The target is the C2 domain of the rat protein piccolo.

Target sequence: VMGEIKLALKKEMKTDGEQLIVEILQCRNITYKFKSPDHLPDLYVKLYVINISTQKKVIKKKTRVCRHDREPSFNETFRFSLSPAGHSLQILLFSNGGKFMKKTLIGEACIWLDKVDLRKRIVNWH

Starting nanobody, numbered sequentially along the chain: QVQLVESGGALVQPGGSLRLSCAASGFTVSLNSIRWYRQAPGKEREWVATIVGLSGITAYEDSVKGRFTISRDDARNTVYLQMNSLKPEDTAVYYCAKPRRRVSFIGGPNSWGQGTQVTVSS

Folding the sequences together gives this model.
């Protein structure tokens, strides 16, 4: 296991339609090789809701950057005003390289929302 | 049956360009992440570039940023790696790969192609 990300997903019914609720909770055991054994990365997560049939990025969001932390606890909640049906949630973990280095993609998850119990789940990175 | 077939490897001069192809069957490239890796003689296989499924977001290993471009052709179910400004240190067998799981790290388990040799020498 190269790392884990803990997520919570659910659907809520609102007056004007469905809402997808995504919580980006925590990463742990991130073992992607960093520049040195003592290097503590600056990590953040980008989220995309993708319409599967059109492949269009409907909405994108990102967490704050958790600095110098290999096991960030983001605990951020994101709300998407759309029906989850027919959509995918795409989660990308980035290491922020600061002013002198570009960001690096170190992990990804793609969750097909039609195949998920929209209460709560934990997603392991592999 | 998932299958990935790389092609386009060749001997090129330093500073030259080369375009690799990864023809996929048994899955849809636009719905799956596809990654390029390379393995130089006596070294471990290393990640080079990724194009993320659905979104098409790309990412690159630092030593190839600005020189290599990953792209895909959904109609042909094929992923490309355009390699410009080639250097002798780019010499390697290049592999395309598909993550086995929808949750994956760059170093995680993949389904692999057979590889194509790229040699950069004068």
């Amino acid at each position: 296991v190269m790392g884990e990300i803990k997520l919570a997903l659910k659907k809520e019914m609102k007056t004007d339609g469905e809402q997808l609720i995504v919580e980006i909770l925590q990463c742990r055991n991130i073992t992607y090789k960093f520049k040195s054994p003592d290097h503590l990365p600056d990590l953040y997560v980008k989220l995309y809701v993708i319409n599967i049939s059109t492949q269009k990025k409907v909405i994108k969001k990102k967490t704050r950057v958790c600095r110098h932390d290999r096991e960030p606890s983001f605990n951020e909640t994101f709300r998407f005003s759309l029906s989850p049906a027919g959509h995918s949630l795409q989660i990308l973990l980035f290491s922020n390289g600061g002013k002198f280095m570009k960001k690096t993609l170190i992990g990804e998850a793609c969750i097909w929302l039609d195949k998920v119990d929209l209460r709560k789940r934990i997603v392991n990175w592999h | 049956q998932v299958q990935l077939v790389e092609s386009g490897g060749a001997l090129v001069q330093p500073g030259g360009s080369l375009r690799l192809s990864c023809a996929a069957s048994g899955f849809t490239v636009s719905l799956n992440s596809i990654r390029w890796y390379r393995q130089a003689p006596g070294k471990e296989r290393e990640w080079v570039a990724t194009i993320v499924g659905l979104s098409g977001i790309t990412a690159y290993e630092d030593s190839v940023k600005g020189r290599f471009t990953i792209s895909r052709d959904d109609a042909r179910n094929t992923v490309y790696l355009q390699m410009n400004s080639l250097k002798p240190e780019d010499t390697a067998v290049y592999y395309c790969a598909k993550p086995r799981r929808r949750v994956s790290f760059i170093g995680g388990p993949n389904s692999w192609g057979q590889g194509t040799q790229v040699t950069v020498s004068s």

All the structures and binding effects we discuss are computed, not measured.

## Candidate 1

We begin in the binder's CDR3. The short version for Arg102Gly/Val103Tyr: likely much worse binding than the starting design, our incumbent. Gly102 keeps the backbone hydrogen bond to target Cys110 but has no side chain to lay against target Trp112, as arginine does. Tyr103 retains target Ala109 and adds His126. Lost packing and a floppier loop may be responsible, although we cannot separate the two changes.

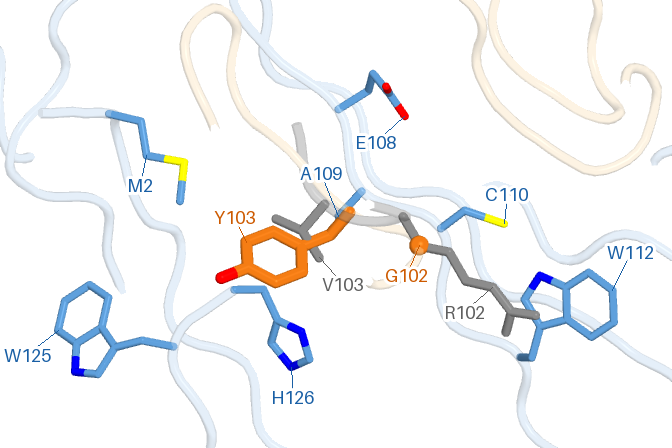
Arg102Gly/Val103Tyr, with old side chains in gray, new ones in orange, and target residues including Ala109, Trp112 and His126 in blue. In every panel, a dashed line is a polar contact in that particular model; the text goes by what most predictions agree on, which may be fewer bonds.

## Candidate 2

According to the prediction, Ile57Thr/Val103Ile binds worse than the incumbent. In CDR2, Ile57 rests against target Tyr48 and Leu92, whereas the smaller, more polar threonine reaches only Leu92. Ile103 adds target His126, and binder Phe105 picks up target Glu4, but these gains apparently do not make up for the thinner hydrophobic contact.

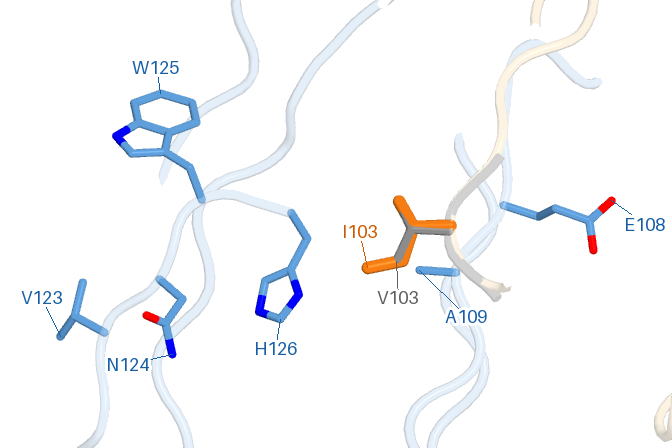
Val103Ile beside target Glu108, Ala109 and His126.

## Candidate 3

For Arg102Leu/Val103Arg/Ser104Thr, the predicted direction of binding is downward. These CDR3 positions normally lie along the target strand from Glu108 to Cys110, making two backbone hydrogen bonds. Both bonds disappear: Leu102 only grazes target Trp112, and the other two residues make no lasting contact. Perhaps arginine is a poor partner for target Ala109, but any of the three changes could disturb the pairing.

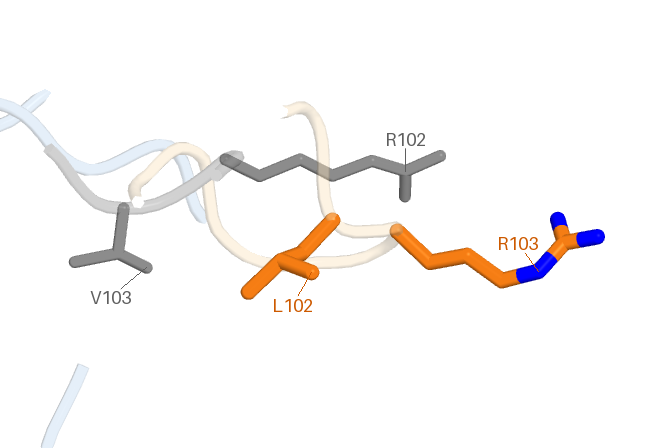
Arg102Leu/Val103Arg, with the old binder superimposed on the new pose.

## Candidate 4

After Leu54Lys in CDR2, modelled binding is far worse than the incumbent's. Leucine sits against target Ile50, while lysine lies against target Gln55, and the whole binder shifts. Hydrogen bonds from binder Ser30 and Gly53 to target Gln55 and Gln90 are lost. A charged side chain seems ill suited to replacing this hydrophobic contact.

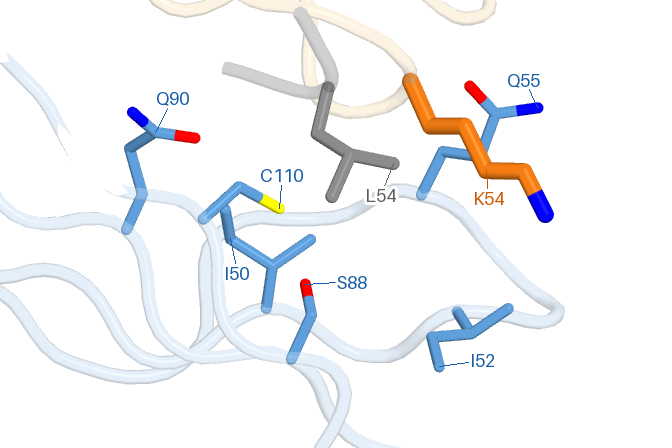
Leu54Lys among target Ile50, Ile52, Gln55 and Gln90.

## Candidate 5

Now take Arg101Gln/Arg102Trp; the binder is expected to underperform the incumbent. CDR3 position 101 has no stable contact either way. Trp102 keeps the backbone bond to target Cys110 and trades packing against Trp112 for Cys110, Ile111 and His126. It also removes a positive charge near target Lys115. That sounds attractive, and although binder Lys65 loses its packing with target Lys102, the contacts do not readily explain the result.

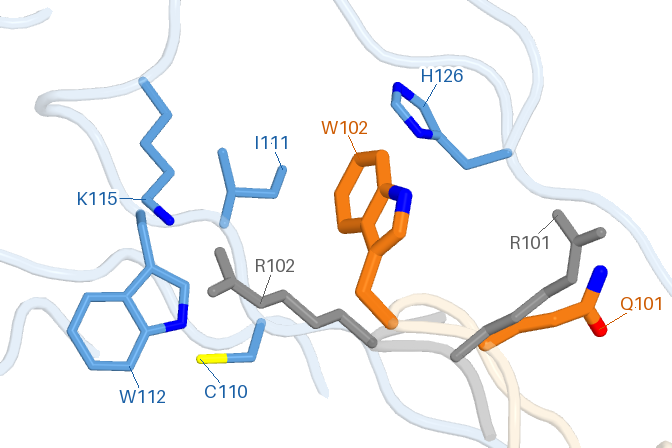
Arg101Gln/Arg102Trp with target Cys110, Ile111, Trp112, Lys115 and His126.

## Candidate 6

With Arg101Asn/Ser104Pro, computed affinity appears far lower than the incumbent's. The binder cannot be placed reliably, so we have no new contacts to read. In the incumbent, Ser104 shares a backbone hydrogen bond with target Glu108. Proline lacks an amide hydrogen and restricts the backbone, so it plausibly disrupts that pairing.

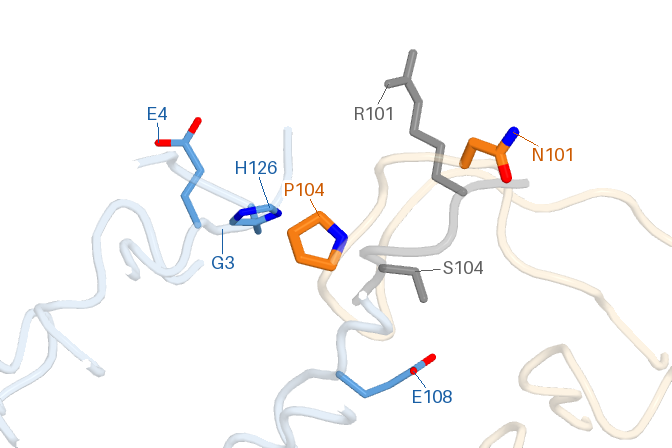
Arg101Asn/Ser104Pro with target Gly3, Glu4, Glu108 and His126.

## Candidate 7

The short version for Leu54Pro: likely worse binding. Proline touches target Cys110 in place of Ile50, and binder Gly53 and Ser55 both lose their hydrogen bonds to target Gln90. As with lysine, leaving Ile50 goes together with disturbed neighbours, suggesting that leucine helps seat CDR2.

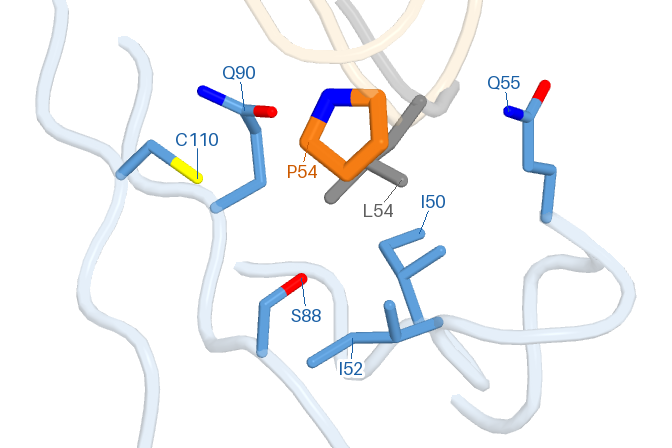
Leu54Pro with target Ile50, Gln90 and Cys110.

## Candidate 8

The prediction has Phe105Asn binding far worse than the incumbent. This CDR3 ring nestles among target Met2, Gly3, Ile30 and Gly107, a largely nonpolar patch that the small, polar asparagine merely brushes. Because this is a single change, we have good reason to regard the phenylalanine as an anchor.

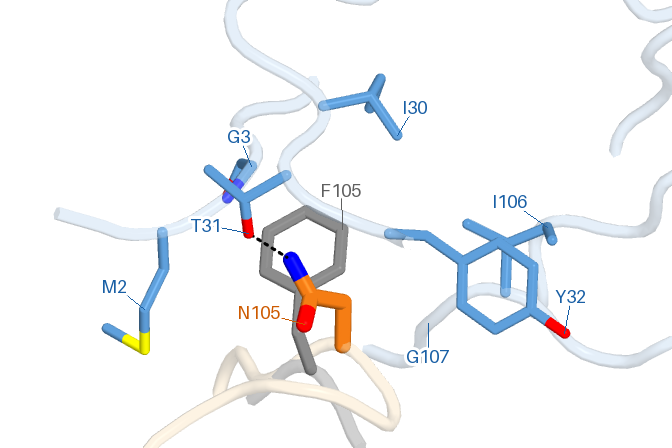
Phe105Asn with target Met2, Gly3, Ile30 and Gly107.

## Candidate 9

For Arg35Lys in CDR1, predicted binding moves downward. Arginine forms a salt bridge with target Glu108, while lysine finds no steady partner. Positive charge alone seems insufficient here: the bridge probably needs arginine's longer reach and broad guanidinium group.

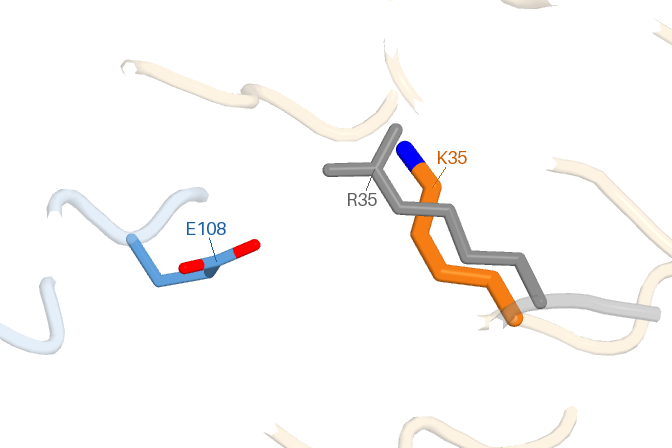
Arg35Lys and target Glu108.

## Candidate 10

After Gly107Asp in CDR3, modelled binding is better than that of the incumbent, still our starting design. Glycine only skims target Met2. Aspartate hydrogen bonds to target Thr31 and the backbone of Tyr32, and further packing appears elsewhere, including binder Arg101 against target Met2. The carboxylate seems to use polar groups that glycine leaves unengaged. We carry Asp107 forward.

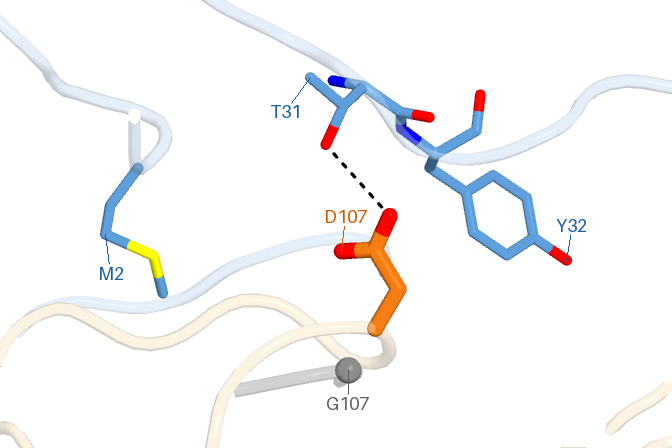
Gly107Asp with target Met2, Thr31 and Tyr32.

## Candidate 11

Now take Ser55Leu/Pro109Asp; the binder is expected to outperform the incumbent. In CDR2, Ser55 touches target Lys57 and hydrogen bonds to Gln90. Leucine exchanges those contacts for target Tyr48, Ile50 and Val58, a hydrophobic cluster that suits its branched side chain. In CDR3, Asp109 has less contact with target Met2 than proline does. Leucine is therefore the more obvious explanation, but neither change is tested alone. Both join the incumbent.

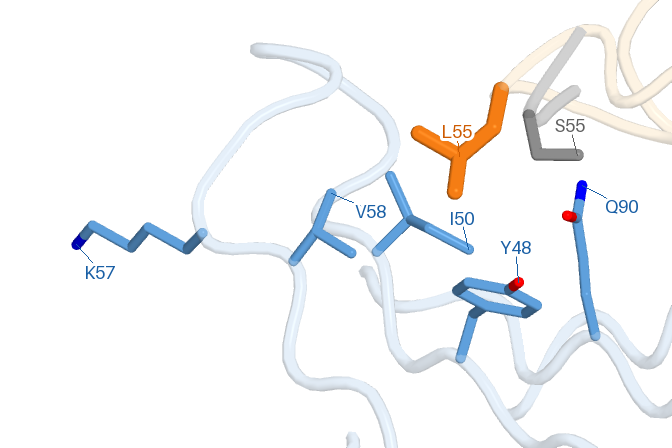
Ser55Leu with target Tyr48, Ile50, Lys57, Val58 and Gln90.

## Candidate 12

With Arg101Gly/Val103Phe/Ile106Leu, all in CDR3, computed affinity appears higher than the incumbent's. Where Val103 touches just target Ala109 and His126, phenylalanine also reaches Ile5, Leu7, Ile91, Leu93, Gly107 and Glu108. The ring seems to fill a hydrophobic pocket among the target's strands. Gly101 gives up only glancing contacts, and Leu106 keeps the backbone bond to target Ile106 while packing less widely. Binder Arg102 loses its backbone bond to target Cys110 but gains Ile111 and His126.

Recall that tyrosine at 103 does not reach this pocket. Its hydroxyl may be hard to bury, though it comes with different neighbours, and no variant isolates phenylalanine's contribution. We keep all three changes.

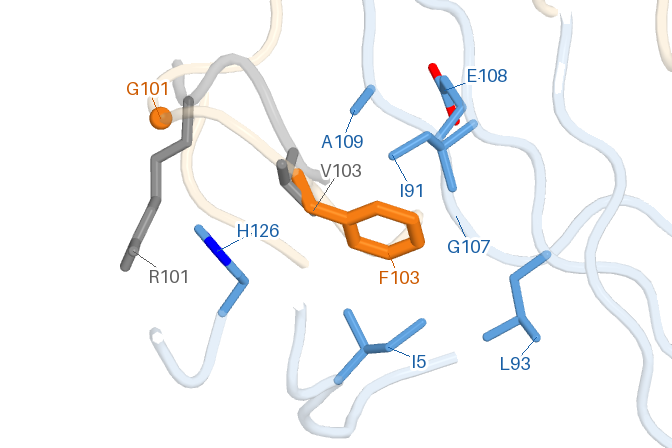
Arg101Gly/Val103Phe with target Ile5, Ile91, Leu93, Ala109 and His126.

## Candidate 13

For Ser33Gly/Ser104Gly/Asp107Lys, the predicted direction is sharply downward. In the incumbent, Asp107 now hydrogen bonds to target Val1 and forms a salt bridge with target Lys33. Lysine retains only contact with target Met2, and its reversed charge may repel Lys33, which also loses its bridge to binder Glu44. In CDR1, Gly33 gives up serine's hydrogen bond to target Glu108. Gly104 keeps its backbone bond but may loosen the loop.

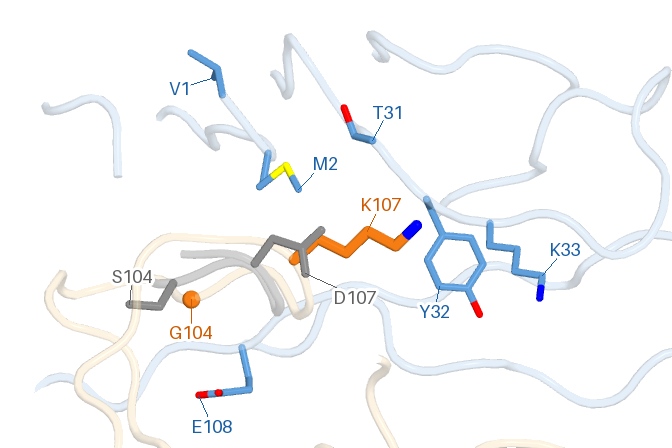
Ser104Gly/Asp107Lys with target Val1, Met2, Lys33 and Glu108.

## Candidate 14

After Thr50His/Leu54His/Ser104Lys, modelled binding is far worse than the incumbent's. No dependable arrangement of the complex emerges, so we can reason only from what is replaced. Binder Thr50 rests on target Leu105, binder Leu54 on target Ile50, Ile52 and Gln55, and binder Ser104 pairs with target Glu108. Polar histidines may fit those mostly hydrophobic sites badly, and lysine may crowd the paired strand.

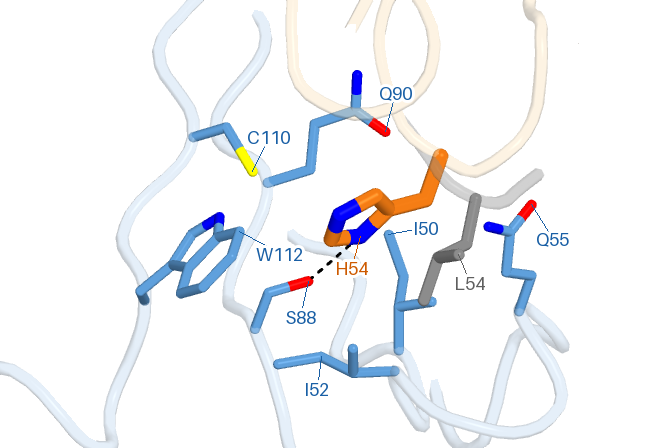
Leu54His with target Ile50, Ile52, Gln55 and Gln90.

## Candidate 15

The short version for Pro99Ser/Phe105Ala: likely much worse binding. In CDR3, position 99 loses only a faint contact with target Glu108. Phe105, however, now lies against target Val1 through Ile5, plus Ile30 and Leu93, and alanine holds none of these. That agrees with the asparagine result, although removing proline could also alter the loop.

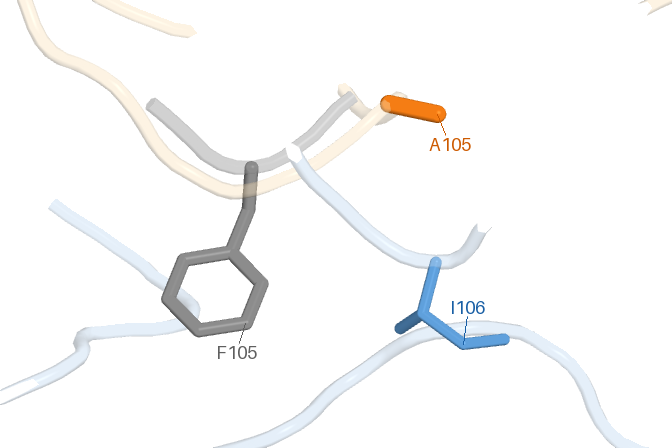
Phe105Ala near target Ile106, with the old binder superimposed on the new pose.

## Candidate 16

According to the prediction, Gly53Asp/Leu54Ile/Pro99Asn binds far worse than the incumbent. The binder's placement is too uncertain to give contacts. In the incumbent, Gly53 lies close to target Gln90 and Cys110, where aspartate may lack room. Isoleucine branches nearer the backbone than leucine and may fit differently against target Ile50 and Ile52. We cannot tell which of the three changes matters most.

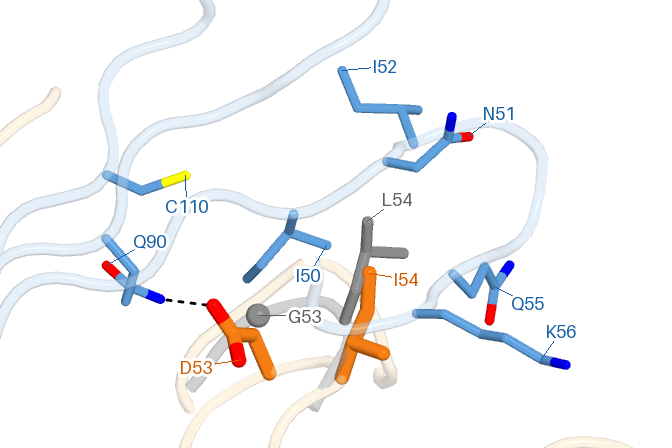
Gly53Asp/Leu54Ile with target Ile50, Ile52, Gln90 and Cys110.

## What this target wants

The best design is candidate 12, which carries Ser55Leu/Arg101Gly/Val103Phe/Ile106Leu/Gly107Asp/Pro109Asp. It is predicted to bind far better than the start, with a confidently modelled interface.

Its sequence: QVQLVESGGALVQPGGSLRLSCAASGFTVSLNSIRWYRQAPGKEREWVATIVGLLGITAYEDSVKGRFTISRDDARNTVYLQMNSLKPEDTAVYYCAKPRGRFSFLDGDNSWGQGTQVTVSS

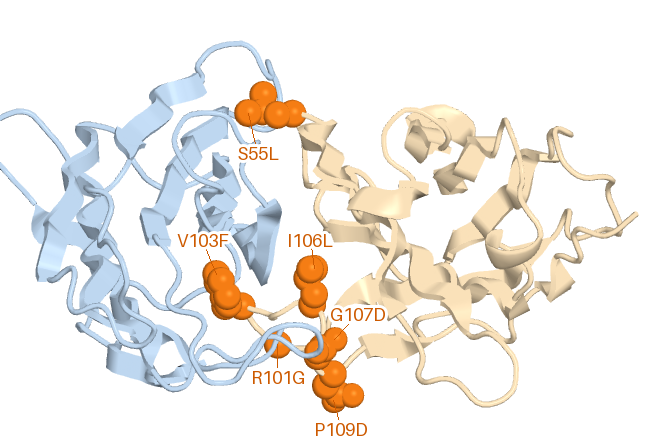
The final complex, with the target in pale blue, the binder in pale orange, and side chains that differ from the start as orange spheres.

The predictions favor a CDR3 that pairs its backbone with a target strand, through binder Ser104 and Leu106 to target Glu108 and Ile106. They favor large nonpolar rings alongside: Phe103 among target Ile5, Leu7, Ile91 and Leu93, and Phe105 against the target's first five residues and Ile30. In CDR2, they favor aliphatic side chains, with Leu54, Leu55 and Ile57 covering target Tyr48, Ile50, Ile52, Val58 and Leu92.

Around these hydrophobic contacts, the preferred polar partners are specific: binder Arg35 and Ser33 for target Glu108, and binder Asp107 for target Val1 and Lys33.

On the evidence of single changes, the predictions discourage a small polar residue at binder position 105, lysine or proline at 54, and lysine at 35. Less directly, from combined changes, they argue against proline at 104, a positive charge at 107, and a smaller, more polar side chain at 57.